Swapping residues in a nanobody against 7,8-dihydroneopterin aldolase

The target was 7,8-dihydroneopterin aldolase from Chlorobiaceae: MKLHHRSCIRLVNAVFYARHGVHEEERRLGGRYEVDAELFFDSTEAAAADDLLKTIDYGQAYTIISEVMIAGEPAALIETLAARAAARLIEELALAEKVTVKVRKRALPLGGLCDYAEAEHVIERH

The starting binder was this nanobody: QVQLQESGGGLVQAGGSLRLSCAASGSISSGDRMGWYRQAPGKQREFVAISISNWIVYAGSVKGRFTISRDNAKNTVYLQMNSLEPEDTAVYYCNVNNERGNYWGQGTQVTVSA

Co-folded model of the target and the binder:
Amino acid sequence: MKLHHRSCIRLVNAVFYARHGVHEEERRLGGRYEVDAELFFDSTEAAAADDLLKTIDYGQAYTIISEVMIAGEPAALIETLAARAAARLIEELALAEKVTVKVRKRALPLGGLCDYAEAEHVIERH
Amino acid sequence: QVQLQESGGGLVQAGGSLRLSCAASGSISSGDRMGWYRQAPGKQREFVAISISNWIVYAGSVKGRFTISRDNAKNTVYLQMNSLEPEDTAVYYCNVNNERGNYWGQGTQVTVSA
Repeated sequence: MKLHHRSCIRLVNAVFYARHGVHEEERRLGGRYEVDAELFFDSTEAAAADDLLKTIDYGQAYTIISEVMIAGEPAALIETLAARAAARLIEELALAEKVTVKVRKRALPLGGLCDYAEAEHVIERH
Repeated sequence: QVQLQESGGGLVQAGGSLRLSCAASGSISSGDRMGWYRQAPGKQREFVAISISNWIVYAGSVKGRFTISRDNAKNTVYLQMNSLEPEDTAVYYCNVNNERGNYWGQGTQVTVSA
């Protein structure tokens, strides 16, 4: 019996201050955004041998997310940011079989009823 | 507000070196993300290097050739660029990202001739 091994590398709460949003004032003021990423990959060969070439470089994942959040085009929706980041991650990190990206928008003017709004985007090869 | 002023760009032959500087207005804490991005003609702005606290990350294409450093007392971040290649030709932008916002300098041109 052969076992399929799947591992996940996570970036948790990567913080960016960026100018996104539907409203012009929101974009001018900017805000705090928090990003999680989960990168699932086939670790069958890595589990059999301690081989760094068979894993995901989380530093590269961070640089991709950073480009999306602070160096790329503004987005109206946090869903768009999550989708852009997930697309870039799955395309550029060849070992990744499934990518999940969450983008949180903090400091919402909701009268203290909600800590943040969060969008999640999932891309899986197949 | 943070205002950023880059300097040190110029023309250099392949294999040469340049040192970029970026002076920031106001105090820069070690927790502020400071970094360098670059943009070649017709391309999108791309990551080069970042420094936040004790964490330093480089783009794969510059790793081992470029070194980012900070002098928080002078509110300045540096990019030492060695073994320059024609592919490094771009406008280099200083970036600060902190709770006040996302700030960019005006850019400094780096041109590497064959």

Numbering runs sequentially along each chain and follows no antibody scheme. The site joined a target strand, Val15 to Tyr17, with a helix face from Gly59 to Ala71. The binder's Arg33 and Asn97 hydrogen-bonded to the strand's backbone, while Glu99 lay against the target's Tyr17. Along the helix, the binder's Ile50 and Trp55 met the target's Tyr62, and framework residues Tyr37, Phe47 and Trp104 covered the following turns.

Nothing was measured: the structures were predicted, and each outcome reflects how the prediction model rated that variant's interface. Every trial was built on the current lead, initially the starting nanobody, and its swaps were kept only if it scored higher.

Trial 1 put aspartate in place of Gly101 and proline in place of Asn102, both in CDR3, and scored far below the current lead. Asn102 had hydrogen-bonded to the backbone of the target's Ile70, and Gly101 had grazed Tyr17. The variant could not be placed reliably. Proline donates no hydrogen bond and restricts the backbone, while losing glycine may also have strained the loop.

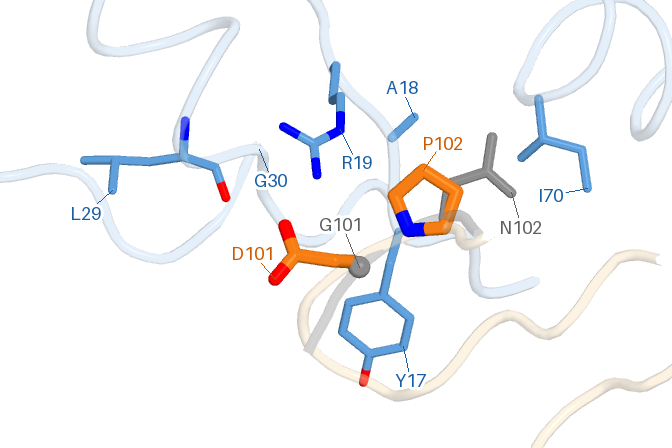
Gly101 to aspartate and Asn102 to proline, overlaid on the earlier pose near target Tyr17 and Ile70, with old side chains gray, new ones orange and target residues blue. Dashes in these pictures mark polar contacts in a single prediction; the discussion ignores those that don't recur across predictions.

With tyrosine in place of Ile50 and glycine in place of Val57, the modelled interface deteriorated in trial 2. In CDR2, Ile50 had rested against the target's Tyr62, and Val57 had brushed Gly59 and Thr63. The new pose was uncertain, but a bulky ring may have crowded Tyr62 while glycine removed nearby nonpolar surface.

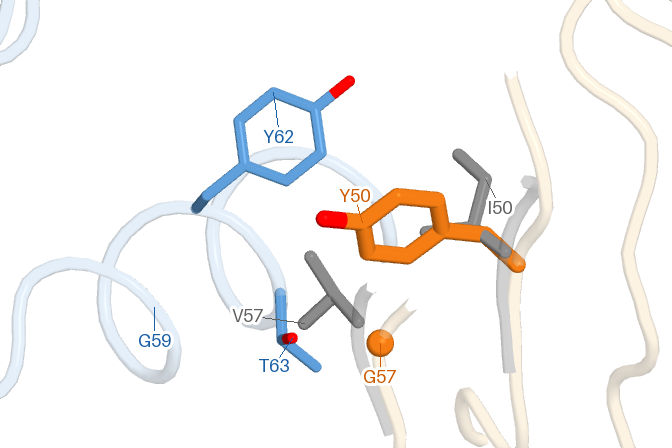
Ile50 to tyrosine and Val57 to glycine, beside target Gly59, Tyr62 and Thr63.

Trial 3, threonine in place of Ile50 and leucine in place of Asn98, was expected to give a much weaker binder. No dependable pose emerged. Threonine is smaller and more polar than isoleucine, so it may have covered the target's Tyr62 poorly. Asn98, in CDR3, had only skimmed the target's Tyr17, and its share of the loss was unclear.

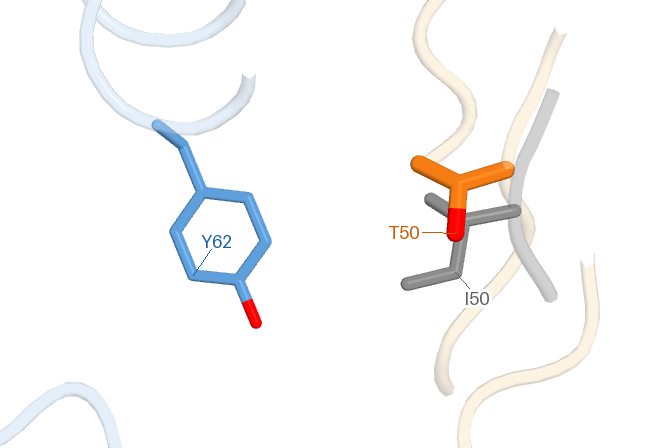
Ile50 to threonine, beside target Tyr62.

Leucine in place of Gly101 and tryptophan in place of Asn102 left trial 4 far less likely to bind, by the model. The complex was uncertain. Both swaps added considerable bulk, plausibly distorting the stretch of CDR3 that had hydrogen-bonded to the target's Ile70.

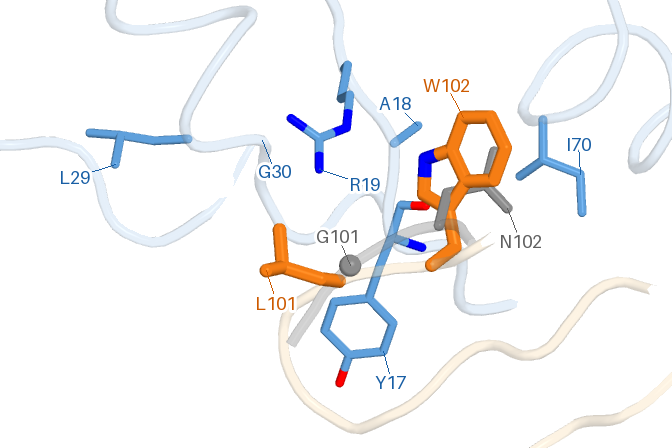
Gly101 to leucine and Asn102 to tryptophan, overlaid on the earlier pose near target Tyr17 and Ile70.

In trial 5, valine in place of Asn98 and phenylalanine in place of Glu99 scored far below the current lead. Both original residues had touched the target's Tyr17, Glu99 more substantially. Although phenylalanine can stack with tyrosine, the model found no convincing arrangement. Two hydrophobic side chains may have suited this polar loop poorly.

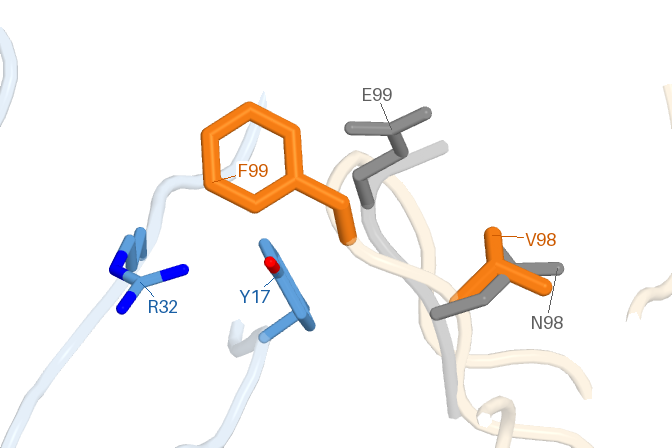
Asn98 to valine and Glu99 to phenylalanine, overlaid on the earlier pose near target Tyr17 and Arg32.

Trial 6 put lysine in place of Arg33 and asparagine in place of Ser53, and the modelled interface improved. From CDR1, lysine kept arginine's hydrogen bonds to the target's Val15 backbone and Tyr62, bridging strand and helix. Position 53, in CDR2, had no persistent contact before or after. Lysine's smaller charged tip may have fitted more easily, but the unchanged contacts did not explain the gain. Both swaps entered the current lead.

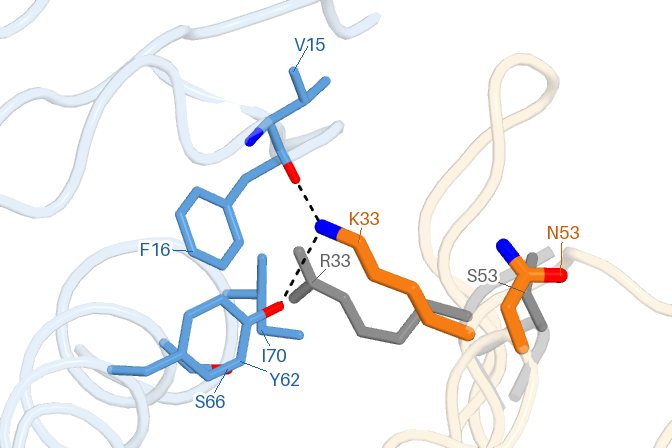
Arg33 to lysine and Ser53 to asparagine, with target Val15, Phe16 and Tyr62.

Isoleucine in place of Lys33 and phenylalanine in place of Asn95 made the modelled interface deteriorate sharply in trial 7. No pose was trustworthy, but isoleucine's side chain cannot reproduce lysine's hydrogen bonds. Phenylalanine also added bulk at the base of CDR3, where Asn95 had lightly touched the target's Ile70.

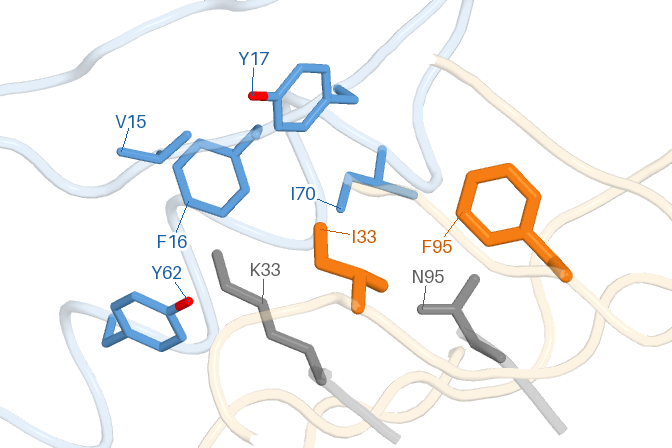
Lys33 to isoleucine and Asn95 to phenylalanine, near target Val15, Tyr62 and Ile70.

Trial 8 used methionine in place of Lys33 and tyrosine in place of Asn98, and was expected to bind much more weakly. Its placement was uncertain. Methionine resembles lysine in shape but lacks the amino group that bonded to the target's Val15 and Tyr62. This suggested that reach alone was insufficient, although the ring at 98 could also have hurt.

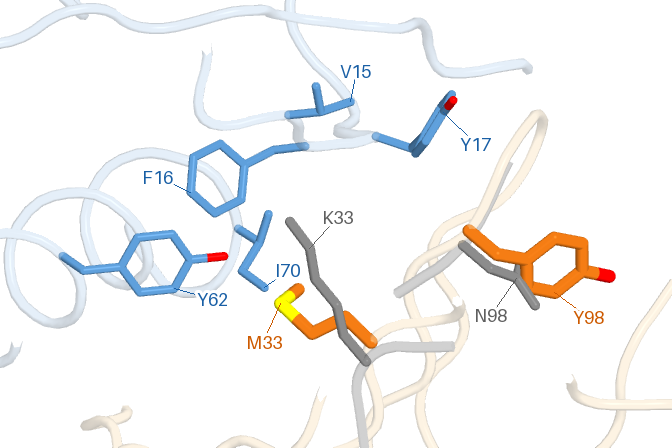
Lys33 to methionine and Asn98 to tyrosine, near target Val15, Tyr17 and Tyr62.

With arginine in place of Asn97 and isoleucine in place of Glu99, trial 9 scored far below the current lead. Asn97 had nestled against the target's Tyr17 and Ile70 while hydrogen-bonding to the Tyr17 backbone. The variant had no reliable pose. Arginine was perhaps too long for that space, and branched isoleucine may not have lain along Tyr17 as glutamate did.

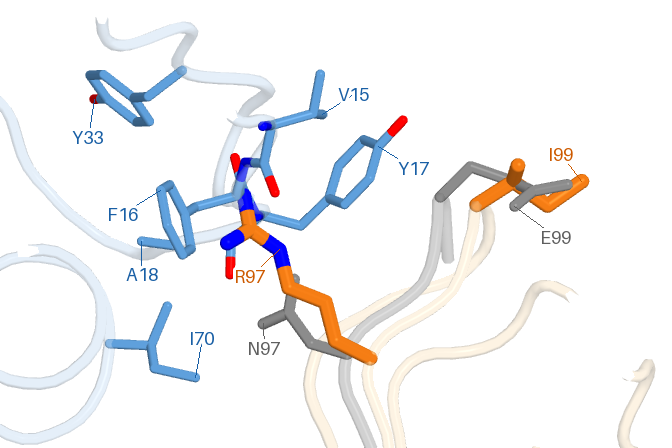
Asn97 to arginine and Glu99 to isoleucine, overlaid on the earlier pose near target Tyr17 and Ile70.

Trial 10, proline in place of Ser29 and leucine in place of Val57, was expected to give a stronger binder. In the current lead, Val57 had sat against the target's Gly59 and Thr63, whereas the longer leucine met Gly59 and Tyr62. Glycine leaves an open patch on a helix, which leucine may have covered better. Position 29 made no lasting contact either way, though proline could have stiffened CDR1. Both swaps were carried forward.

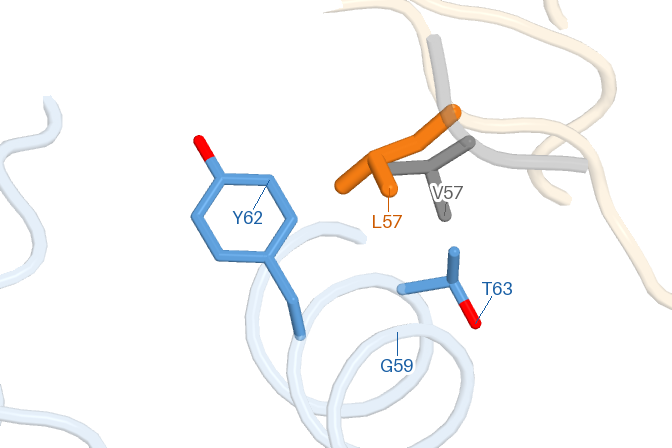
Val57 to leucine, beside target Gly59, Tyr62 and Thr63.

Phenylalanine in place of Lys33 and lysine in place of Asn98 made trial 11 far less likely to bind, by the model. The prediction did not settle on a complex. Phenylalanine offered no side-chain donor for the target's Val15 or Tyr62, and a positive charge at 98, near Tyr17, apparently did not compensate.

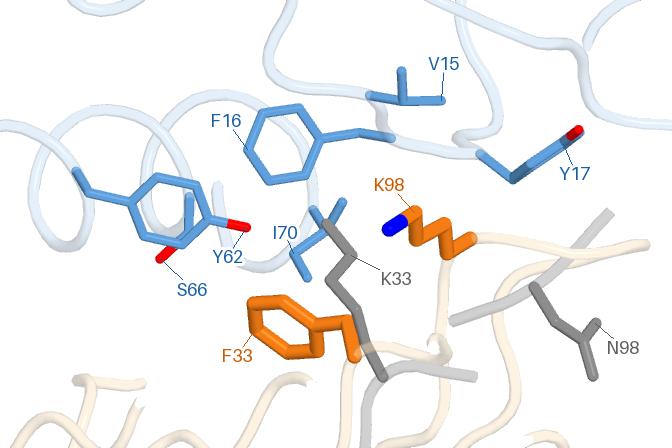
Lys33 to phenylalanine and Asn98 to lysine, near target Val15, Tyr17 and Tyr62.

Trial 12 put aspartate in place of both Leu57 and Glu99, and the modelled interface deteriorated greatly. The resulting pose was doubtful. Where leucine had covered the target's Gly59 and Tyr62, a charged group would probably be costly to bury. At 99, aspartate kept the charge but shortened the chain that had lain against Tyr17.

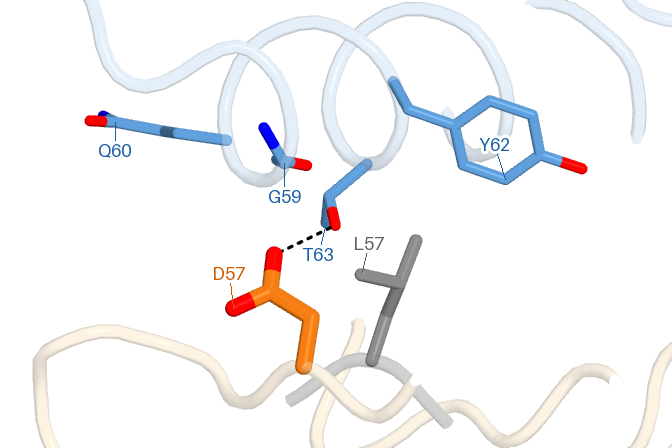
Leu57 to aspartate, beside target Gly59, Gln60, Tyr62 and Thr63.

In trial 13, methionine in place of Asn97 and leucine in place of Asn98 scored far below the current lead. The model could not position this variant with confidence. Methionine might suit the nonpolar surfaces of the target's Tyr17 and Ile70, but it lacks asparagine's amide for bonding to the strand.

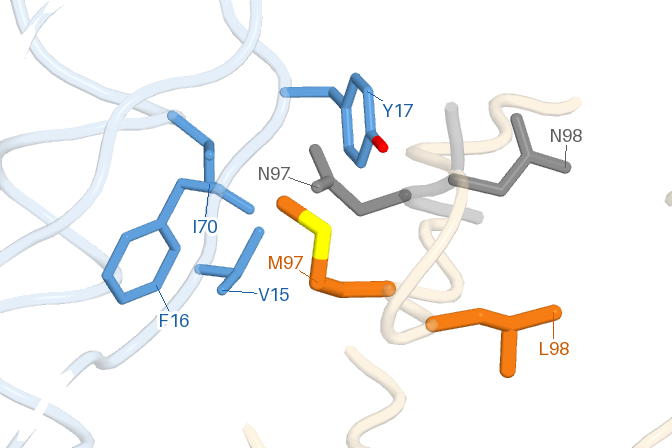
Asn97 to methionine and Asn98 to leucine, near target Tyr17 and Ile70.

With asparagine in place of Ile56 and isoleucine in place of Ala59, trial 14 scored above the current lead and replaced it. Neither CDR2 position had made a steady contact, and afterward only Ile59 grazed the target, at Glu67. Elsewhere, the binder's Phe47 gained contact with Ser66, and Ile50 recovered a contact with Tyr62 that had lapsed. The pair may have acted indirectly, adjusting how the nanobody sat on the helix.

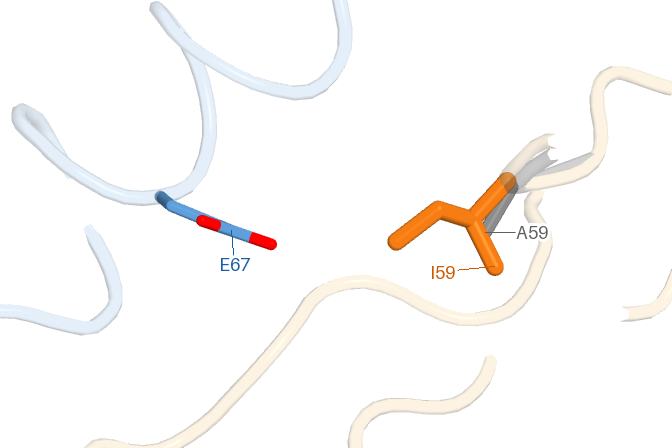
Ala59 to isoleucine, beside target Glu67.

Trial 15, glutamine in place of Asn98 and serine in place of Arg100, was expected to give a weaker binder. Glutamine brushed the target's Tyr17 as asparagine had, and position 100 held no consistent contact in either form. However, the binder's Ile50 lost its contact with Tyr62, suggesting that changes in CDR3 could shift the fit across the site.

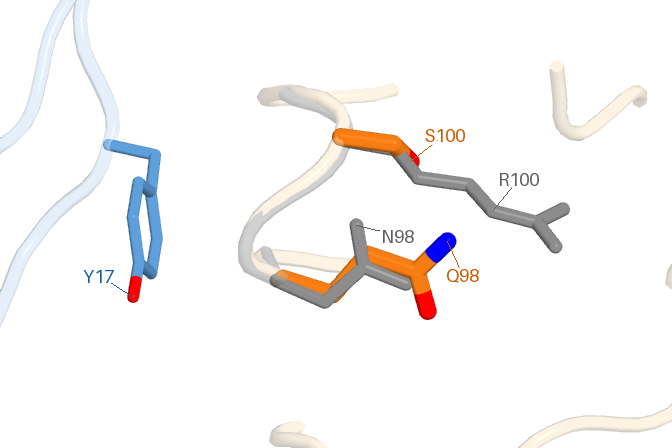
Asn98 to glutamine and Arg100 to serine, with target Tyr17.

Lysine in place of Ile52 and glutamine in place of Asn98 made the modelled interface deteriorate sharply in trial 16. Position 52 had no steady target contact before or after, and Gln98 still skimmed Tyr17, but the binder's Phe47 lost contact with Ser66. The steeper fall than in trial 15 hinted that Ile52 helped support CDR2.

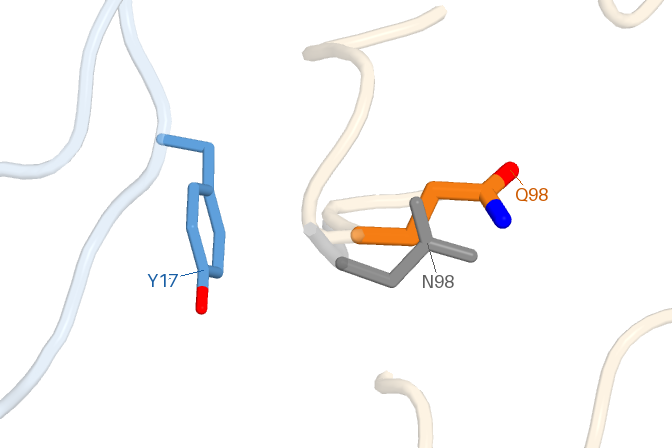
Asn98 to glutamine, beside target Tyr17.

Trial 17 put aspartate in place of Asn54 and glutamine in place of Asn98, and scored far below the current lead. Position 54, in CDR2, still lacked a stable contact, and 98 kept its light touch on the target's Tyr17. The binder's Glu99 left Tyr17 for a salt bridge with the target's Arg32, while Phe47 lost contact with Ser66 and Ile50 with Tyr62. The new charge pair apparently did not repay the lost packing.

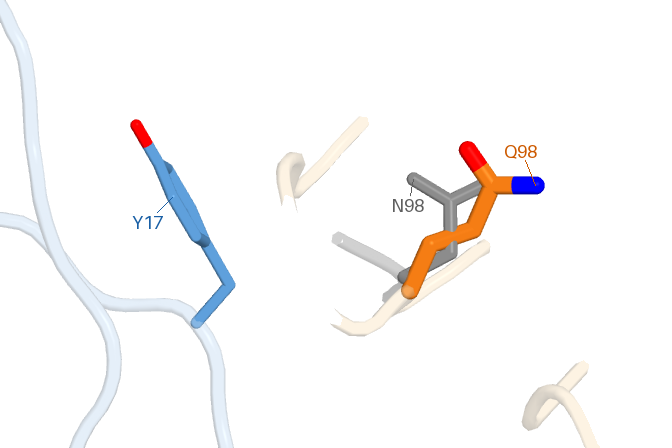
Asn98 to glutamine, with target Tyr17.

Tyrosine in place of Ile59 and phenylalanine in place of Asn98 left trial 18 much less likely to bind, by the model. The old residues had made only glancing contacts, with the target's Glu67 and Tyr17 respectively, and no credible pose emerged. Such slight contacts did not explain the loss, though the rings may have caused crowding.

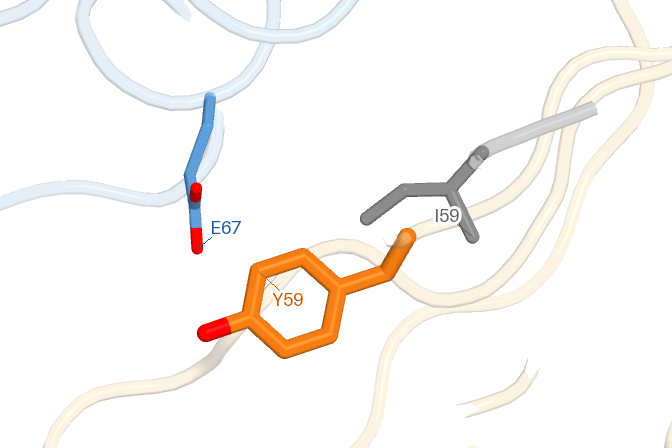
Ile59 to tyrosine, beside target Glu67.

The best design came from trial 14 and carried Pro29, Lys33, Asn53, Asn56, Leu57 and Ile59. It scored far above the starting nanobody, with a confidently predicted interface. Its sequence was: QVQLQESGGGLVQAGGSLRLSCAASGSIPSGDKMGWYRQAPGKQREFVAISINNWNLYIGSVKGRFTISRDNAKNTVYLQMNSLEPEDTAVYYCNVNNERGNYWGQGTQVTVSA

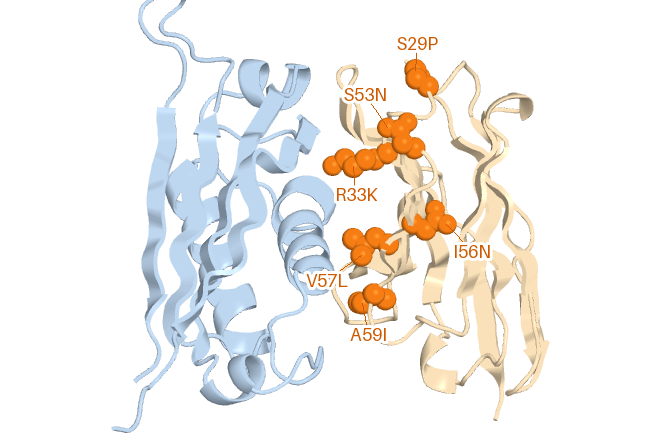
The final complex, with the target pale blue, the binder pale orange and side chains that differ from the start as orange spheres.

Against this target, the predictions favored hydrogen bonds to exposed backbone, surrounded by close packing. Binder position 33 suited a long donor, such as lysine, reaching both Val15 and Tyr62. Compact amides at 97 and 102 engaged the backbones of Tyr17 and Ile70, while glutamate at 99 lay against Tyr17.

On the helix, they favored aliphatic side chains at binder positions 50 and 57, with isoleucine against Tyr62 and leucine spanning Gly59, Tyr62 and Thr63 in the final complex. The framework's Tyr37, Arg45, Phe47 and Trp104 covered the face from Thr63 to Ala71, although alternatives there went untested.

The predictions disfavored variants with hydrophobic residues replacing the donors at 33, 97 or 102, charge at 52 or 57, or added bulk in CDR3. Every variant that replaced Asn98 scored lower, even with glutamine, despite its slight contact. Because swaps always came in pairs, these single-position preferences remain inferences, but together they favor preserving the polar contacts and refining the fit along the helix.